# Mutating a nanobody against a methylated-DNA--protein-cysteine methyltransferase

The starting design is a nanobody (VHH) modelled against methylated-DNA--protein-cysteine methyltransferase, a DNA repair protein, from a Moraxellaceae bacterium.

Target sequence: MGEKQQAILMALNAIPEGHVTSYGEVARRAGLPGYARMVCRVLRDLPDRSTTPWWRVIRADGRFGMDEDCVAGREQRQRLRAEGVNMSASKVTGPWWQA

Starting nanobody: EVQLVESGGGLVQPGGSLRLSCAASGYTISTSRMGWYRQAPGKGREFVAAIASDGFTIYADSVKGRFTISRDNSKNTVYLQMNSLRAEDTAVYYCAAARYVSFDYDYWGQGTQVTVSS

Predicted structure:
């Protein structure tokens, strides 16, 4: 497990319940500005037993980034709704993770 | 080496209930996302329900409130309780297991037929 991957996982695990953040913001908090695509790869490769709150990561424009017809997209929406995150069918309005 | 075997399907009247079982061997379900999918004749495979490793349950809108997914780790078995069955629930139901949180399921069962007709 590489240093960059570990830094991204640490940033991901710090996202508070009931809040969302963007792929780019995770990368920035990991000390890796511009590494949003690596954040996507780390999230894709998470084992199912992982406790990492992958569902709290969305696109910077508030869109989910995953189709609600796929299982992961459906799970993301249902988990965020259960955490009380404000959303419509297509977008999250907040609250966003703030330092 | 991994086997998922579905059972409990059958013929049922509208409004009736069935409980599907998926017994796993060579695979530990307590640490995995388990899911149910269904496929009606001439249609693509459709998501029904899933249970994440932490116990969080996910349902398709069409079955929410009528179907319940659950897991018995002591029997290494996942269940789908189907209540208030409708004709549109007629399908072959497949059990699936995933090693990753992504939407890709690594293992699939052979399916069990559910037929809802009056």
């Amino acid at each position: 497990m590489g240093e960059k991957q570990q830094a991204i996982l640490m940033a991901l695990n710090a996202i508070p319940e009931g809040h969302v953040t963007s792929y780019g913001e995770v990368a920035r908090r990991a000390g890796l500005p511009g590494y949003a695509r690596m954040v996507c790869r780390v999230l894709r490769d998470l084992p199912d037993r992982s406790t990492t709150p992958w569902w709290r990561v969305i696109r910077a424009d508030g869109r989910f980034g995953m189709d609600e017809d796929c299982v992961a997209g459906r799970e993301q929406r249902q988990r965020l709704r259960a955490e009380g995150v404000n959303m419509s069918a297509s977008k999250v309005t907040g609250p966003w993770w703030q330092a | 080496e991994v086997q998922l075997v579905e059972s409990g399907g059958g013929l049922v009247q509208p409004g009736g209930s069935l409980r599907l079982s998926c017994a796993a061997s060579g695979y530990t379900i307590s640490t995995s996302r388990m899911g149910w999918y269904r496929q009606a004749p001439g249609k693509g495979r459709e998501f029904v329900a899933a249970i994440a490793s932490d116990g969080f349950t996910i349902y398709a809108d069409s079955v929410k409130g009528r179907f319940t997914i659950s897991r018995d780790n002591s029997k290494n078995t996942v269940y789908l309780q189907m209540n208030s069955l409708r004709a549109e629930d007629t399908a072959v139901y497949y059990c699936a297991a995933a090693r990753y949180v992504s939407f890709d399921y690594d293992y699939w069962g052979q399916g069990t037929q559910v037929t809802v007709s009056s």

Numbering runs sequentially along each chain and follows no antibody scheme. The nanobody sits across a target loop and neighbouring helices. From CDR3, Y100 lies against target D45, L46 and P47, while V101 touches target L46 and W54. R33 in CDR1, S53 in CDR2 and R99 in CDR3 converge on target D48. Further CDR2 residues and framework F47 meet the helix carrying target R74, E75, Q78 and R79.

All structures and outcomes here are a model's predictions, plausible but untested by experiment. Each step mutates the template, the best design so far, and is compared with it.

## Step 1: S53→N, F56→Y, Y100→I

These mutations in CDR2 and CDR3 make the nanobody much less likely to bind, by the model. S53 had hydrogen-bonded to target D48, F56 had covered target Q78, R79 and A82, and Y100 had rested on the target loop. The variant finds no reliable pose, so the damage cannot be assigned to one mutation. The starting design remains the template.

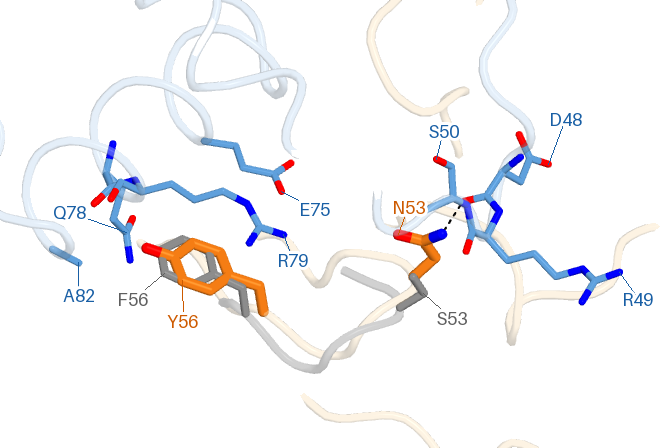
F56→Y and S53→N near target D48, Q78 and R79, with old side chains gray, new ones orange and target residues blue. Dashes in these pictures mark polar contacts in a single prediction; only those that persist from model to model count as bonds in the text.

## Step 2: S102→L, F103→L

With leucine at both CDR3 positions, computed binding goes up. S102 only grazed the target, whereas L102 nestles against target L43, R44, W54 and M66. L103 makes no lasting contact, and F103 made little. The likely source of the gain is L102, whose branched hydrocarbon suits this largely nonpolar patch, although the mutations are not tested separately. Both enter the template.

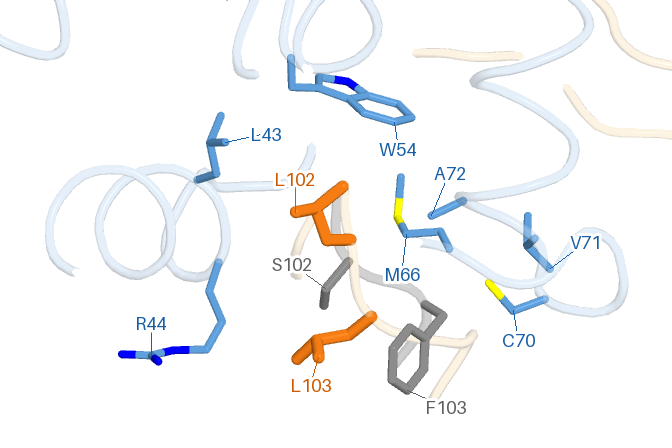
S102→L and F103→L beside target L43, R44, W54 and M66.

## Step 3: R33→Y, V101→I

This pairing of CDR1 and CDR3 mutations is predicted to be very harmful. In the template, R33 forms a salt bridge with target E75, and V101 lies against target L46, D48 and W54. Tyrosine removes the charge, and isoleucine may crowd a close fit, but the model cannot place the variant well enough to tell. Neither is kept.

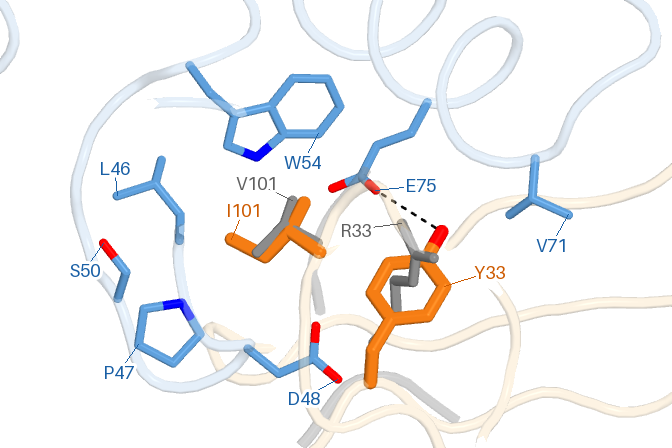
V101→I and R33→Y among target L46, D48, W54 and E75.

## Step 4: I58→S, A98→K

Together, I58→S in CDR2 and A98→K in CDR3 are predicted to be harmless, though no improvement. Serine gives up isoleucine's packing on target R74, E75 and Q78, and K98 finds no steady partner. Binder S53 gains contact with target D48, which may compensate; alternatively, the packing at 58 may matter little. The template is unchanged.

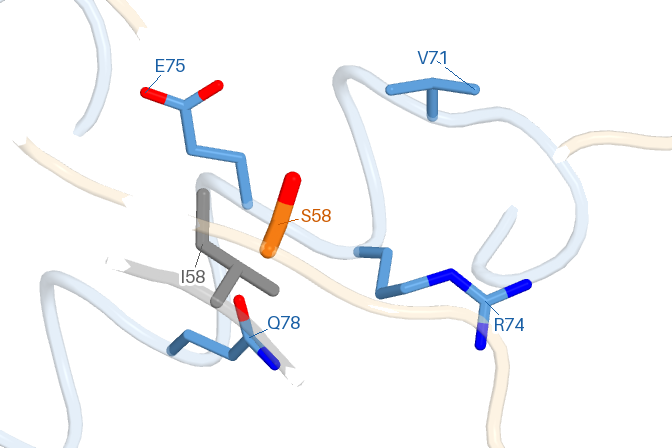
I58→S facing target V71, R74, E75 and Q78.

## Step 5: Y27→T, A52→P, F56→I

The predicted effect of one CDR1 and two CDR2 mutations is positive. F56 spanned target Q78, R79 and A82; the smaller I56 settles against target E75 and R79. Next door, binder T57 gains a backbone hydrogen bond to target Q78, and S53 adds a hydrogen bond to target D48. P52 only brushes the target but may stiffen CDR2, while position 27 makes no steady contact either way. The credit cannot be divided, and all three are carried forward.

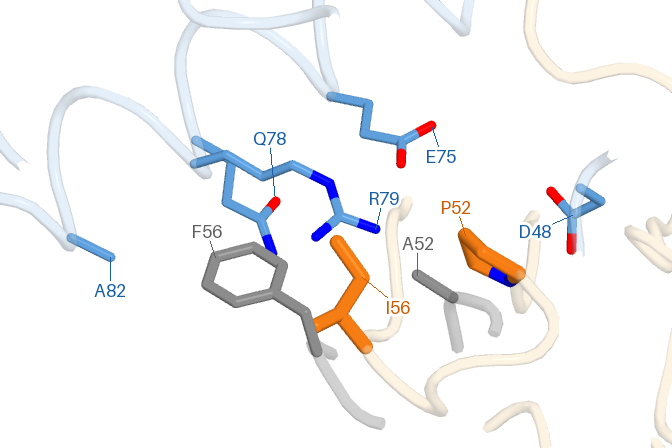
F56→I and A52→P near target D48, E75, Q78 and R79.

## Step 6: P52→S, Y100→R, L102→S

Computed binding goes down sharply with these CDR2 and CDR3 mutations. R100 forms a salt bridge with target D45 but lets go of target L46 and P47. S102 leaves the nonpolar patch uncovered, and position 52 remains marginal. The new charge pair apparently cannot repay the lost packing, and the template stands.

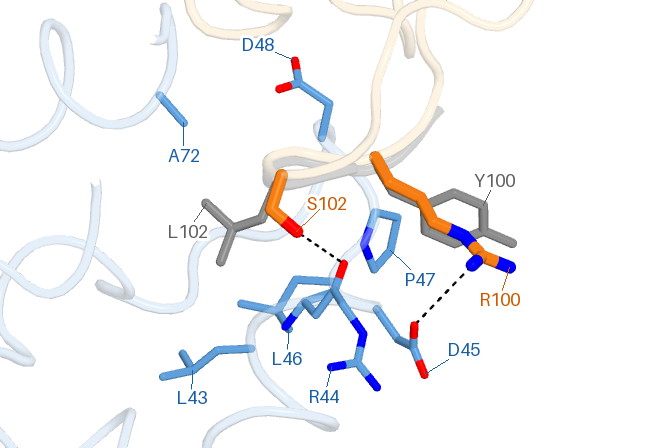
Y100→R and L102→S with target L43, R44, D45, L46 and P47.

## Step 7: Y100→R, Y105→K

Placing these positive charges in CDR3 is expected to hurt. Again R100 trades tyrosine's broad contact with the target loop for a salt bridge to target D45. Neither residue at 105 holds the target, which points toward position 100, although an indirect effect of lysine is possible. An exposed salt bridge often yields little, because water already solvates both charges. The template keeps both tyrosines.

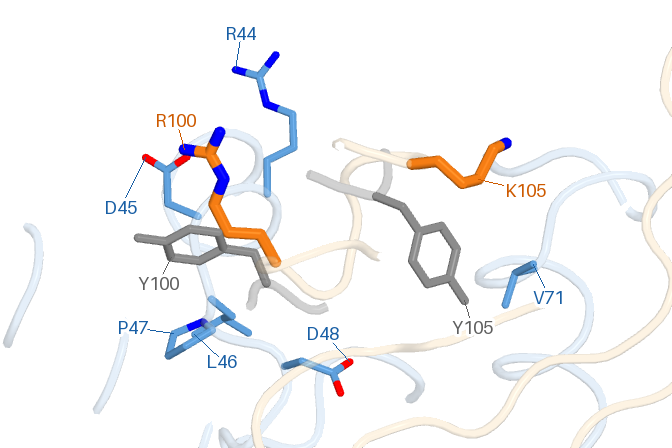
Y100→R and Y105→K with target D45, L46, P47 and V71.

## Step 8: Y100→D, Y105→R

Aspartate and arginine at the same positions have a strongly negative predicted effect. No dependable complex emerges. Aspartate lacks the ring that covered target L46 and P47, and it would bring negative charge near target D45 and D48, so repulsion is a plausible contributor. Both mutations are dropped.

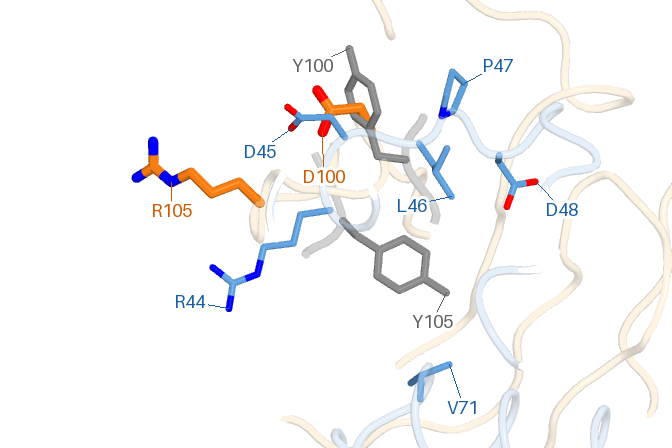
Y100→D and Y105→R laid onto the template's pose, with target D45, L46, P47 and D48.

## Step 9: R33→H, I56→D

By the model, this CDR1 and CDR2 variant is far less likely to bind. Its position on the target is unresolved. Histidine is shorter than arginine and mostly neutral, so it probably cannot replace R33's salt bridges to target D48 and E75. Aspartate at 56 also puts a charge where isoleucine touched target E75 and R79. The template stays.

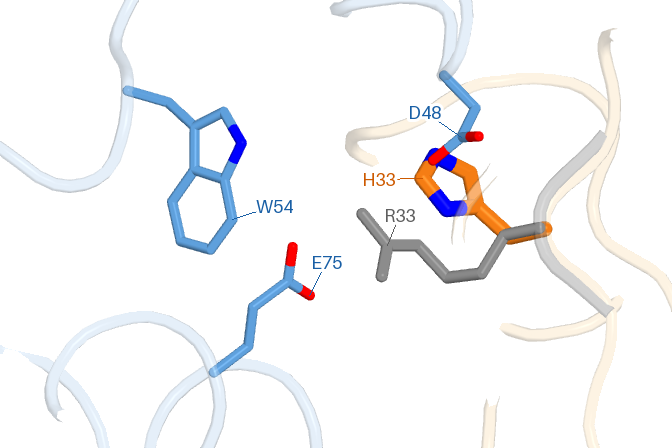
R33→H laid onto the template's pose, with target D48, W54 and E75.

## Step 10: Y59→E, Y100→Q, L102→Y

These CDR2 and CDR3 mutations are expected to hurt badly. Y59 only skimmed target R74, but Y100 and L102 supplied much of CDR3's packing. Glutamine offers the target loop less nonpolar surface, and tyrosine may be too bulky beside target W54 and M66. Without a trustworthy pose these remain conjectures, and none of the mutations is kept.

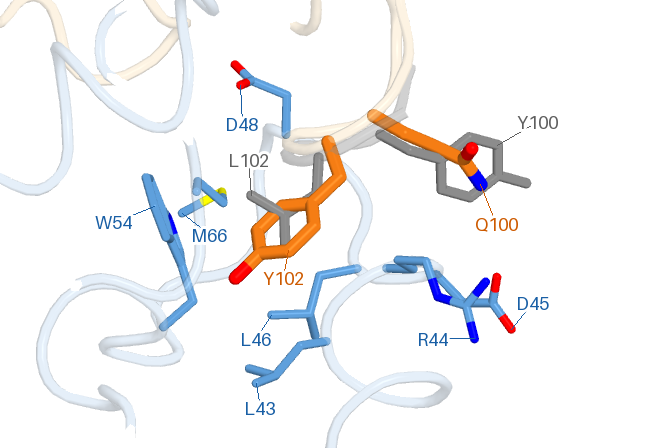
L102→Y and Y100→Q with target L43, D45, L46, W54 and M66.

## Step 11: R99→N, Y100→G

Shortening these neighbouring CDR3 side chains is predicted to be harmful. N99 preserves the hydrogen bond to target D48, which joins backbone to backbone. Glycine, however, has no side chain to lay over target D45, L46 and P47. Lost packing and a floppier loop are likely causes, although losing arginine near an acidic surface could contribute. The template is retained.

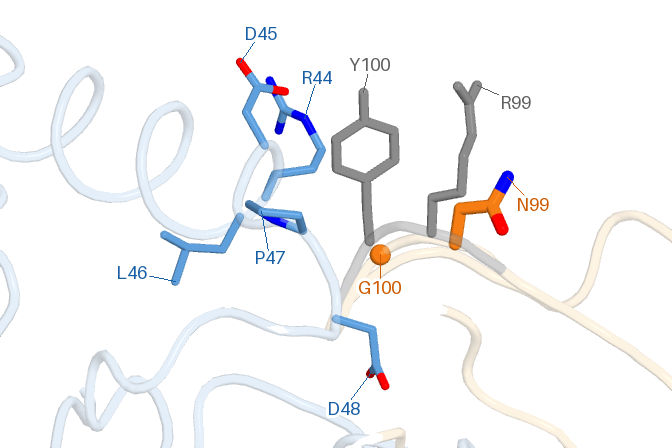
Y100→G and R99→N along target D45, L46, P47 and D48.

## Step 12: L102→G, L103→F

Computed binding goes down with this CDR3 pair. G102 makes a backbone hydrogen bond to target R44 but abandons leucine's packing on target L43, W54 and M66. F103 merely brushes target R44, D69 and C70. Neither the hydrogen bond nor the adjacent ring seems to substitute for filling the patch, so both leucines remain.

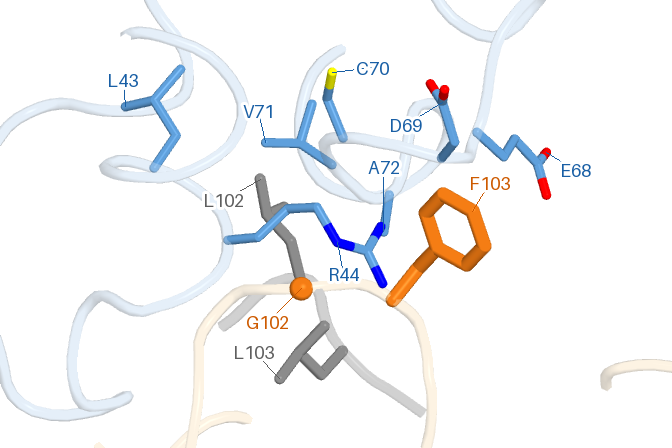
L102→G and L103→F near target L43, R44, D69 and C70.

## Step 13: S32→Y, Y105→F

With S32→Y in CDR1 and Y105→F in CDR3, the nanobody is more likely to bind, by the model. Y32 grazes target D48 much as serine did, and F105, lacking tyrosine's hydroxyl, comes lightly against target V71. These faint contacts do not explain the gain. Both mutations join the template.

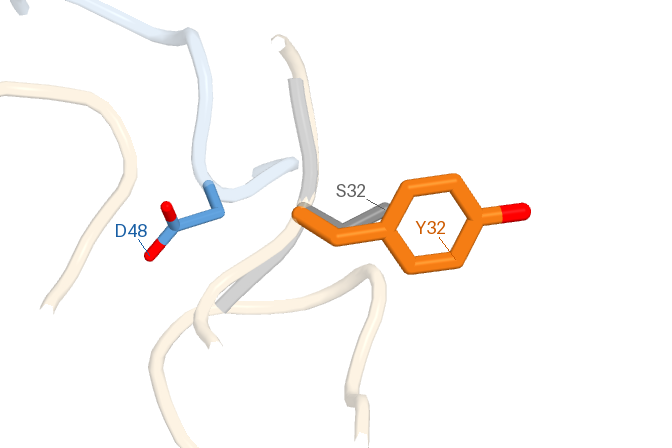
S32→Y beside target D48.

## Step 14: Y32→S, R33→Y

The predicted effect of these CDR1 mutations is strongly negative. Y33 keeps the backbone hydrogen bond to target D48, lies against target D48, V71 and E75, and hydrogen-bonds to E75. What it cannot supply is arginine's salt bridges. Position 32 stays peripheral, though its reversal may cost something. With steps 3 and 9, this suggests that the acidic site needs positive charge more than extra contact. The template is unchanged.

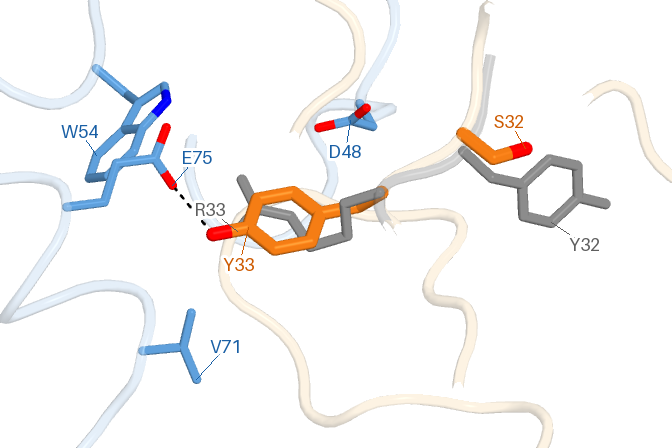
R33→Y and Y32→S with target D48, W54, V71 and E75.

## Step 15: Y32→S, I56→F

Restoring the starting residues at these CDR1 and CDR2 positions is expected to hurt. F56 reaches target Q78 and A82 as well as R79, but binder T57 loses its backbone hydrogen bond to target Q78. The ring may hold that backbone away from the helix. Y32→S could share the blame, yet the milder loss here implicates R33→Y in step 14. Neither reversal is adopted.

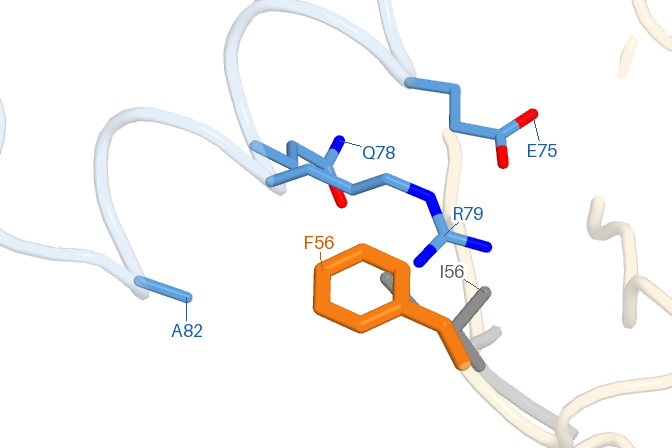
I56→F against target E75, Q78, R79 and A82.

## Step 16: I56→T, T57→S, V101→L

Though chemically modest, these CDR2 and CDR3 mutations are predicted to be highly harmful. The model finds no convincing placement. I56 had touched target R79, T57 had bonded to target Q78, and V101 had packed against target L46 and W54 while pairing backbones with L46. As in step 3, a larger residue at 101 might disrupt that pairing, but the accompanying mutations leave this open. The template stays.

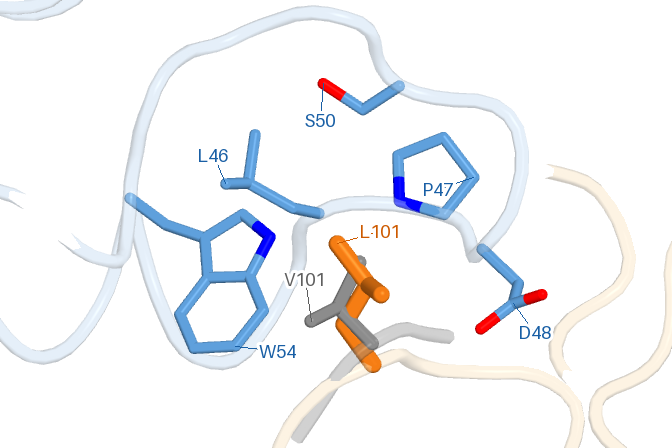
V101→L among target L46, P47, D48 and W54.

## Step 17: I56→F, Y100→R, L102→S

This CDR2 and CDR3 combination sends computed binding down. F56 again widens its contact while T57's hydrogen bond disappears. R100 forms a salt bridge with target D45 and touches L46, but misses P47. S102 hydrogen-bonds to the backbone of target R44 yet leaves L43, W54 and M66 uncovered. Polar gains again seem a poor exchange for nonpolar fit, and the variant is set aside.

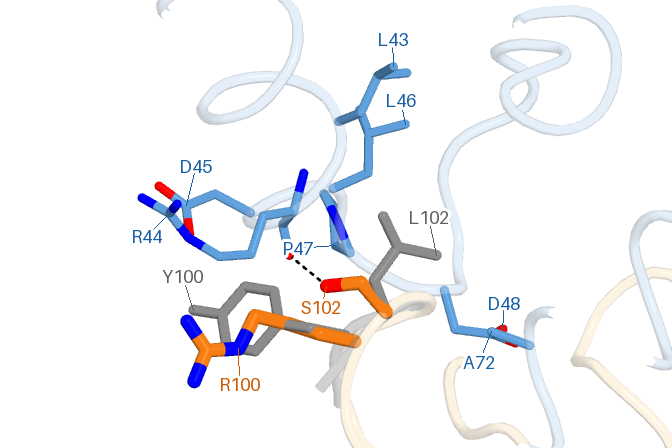
Y100→R and L102→S near target L43, R44, D45, L46 and P47.

## Step 18: D54→E, Y59→F, L102→N

Two CDR2 mutations and one in CDR3 leave the nanobody much less likely to bind, by the model. No credible pose results. Glutamate lengthens the side chain that formed a salt bridge with target R79, while position 59 had little contact to lose. Asparagine resembles leucine in size, but its polar amide probably suits target L43, W54 and M66 poorly. None is carried forward.

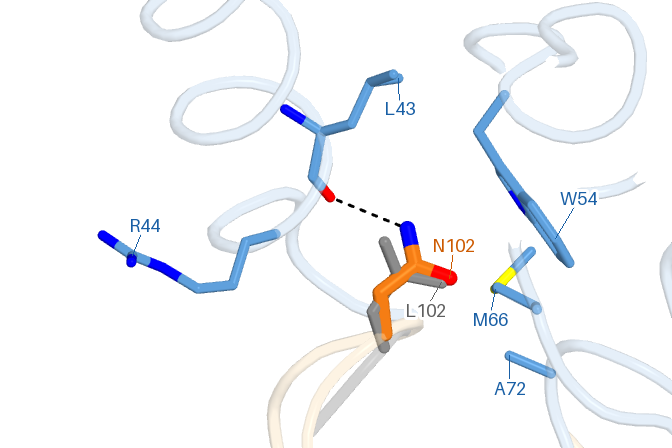
L102→N facing target L43, R44, W54 and M66.

## The final design

The best design is the template from step 13, carrying Y27→T, S32→Y, A52→P, F56→I, S102→L, F103→L and Y105→F. It is much more likely to bind than the starting design, by the model, although confidence in its interface is only moderate.

Final nanobody: EVQLVESGGGLVQPGGSLRLSCAASGTTISTYRMGWYRQAPGKGREFVAAIPSDGITIYADSVKGRFTISRDNSKNTVYLQMNSLRAEDTAVYYCAAARYVLLDFDYWGQGTQVTVSS

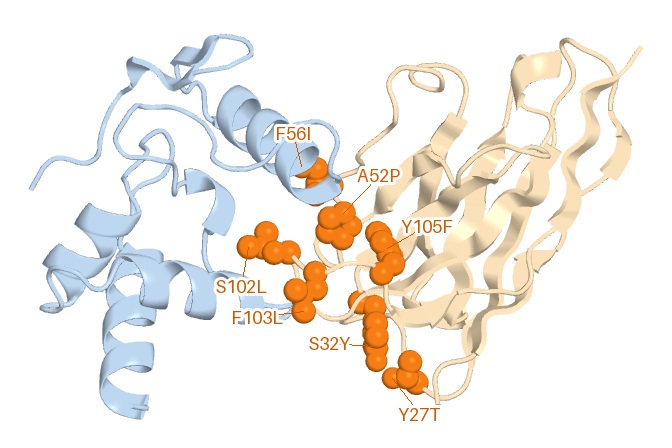
The final complex, with the target pale blue, the binder pale orange and side chains that differ from the start shown as orange spheres.

## What this target wants

The predictions favor a positive charge at binder position 33, where arginine bridges target D48 and E75. Binder S53 and the backbone of R99 complete the hydrogen bonding around target D48.

In CDR3, they favor nonpolar fit: tyrosine at 100 over target D45, L46 and P47; valine at 101 against target L46 and W54; and leucine at 102 on target L43, R44, W54 and M66.

Along the target helix, they favor a compact hydrophobic residue at binder position 56, with T57's backbone able to reach target Q78. Binder D54 and D61 pair with target R79 and R74 in the final model, though their individual worth is untested. Position 58 appears more tolerant, and Y32 and F105 are favored together for reasons the contacts leave unclear.

The predictions disfavor removing the charge at 33, enlarging 101, replacing the ring at 100, and putting glycine, polar or aromatic residues at 102. Because every mutation came with others, these preferences are inferences from recurring patterns. The most consistent is that a new salt bridge or hydrogen bond does not make up for lost CDR3 packing.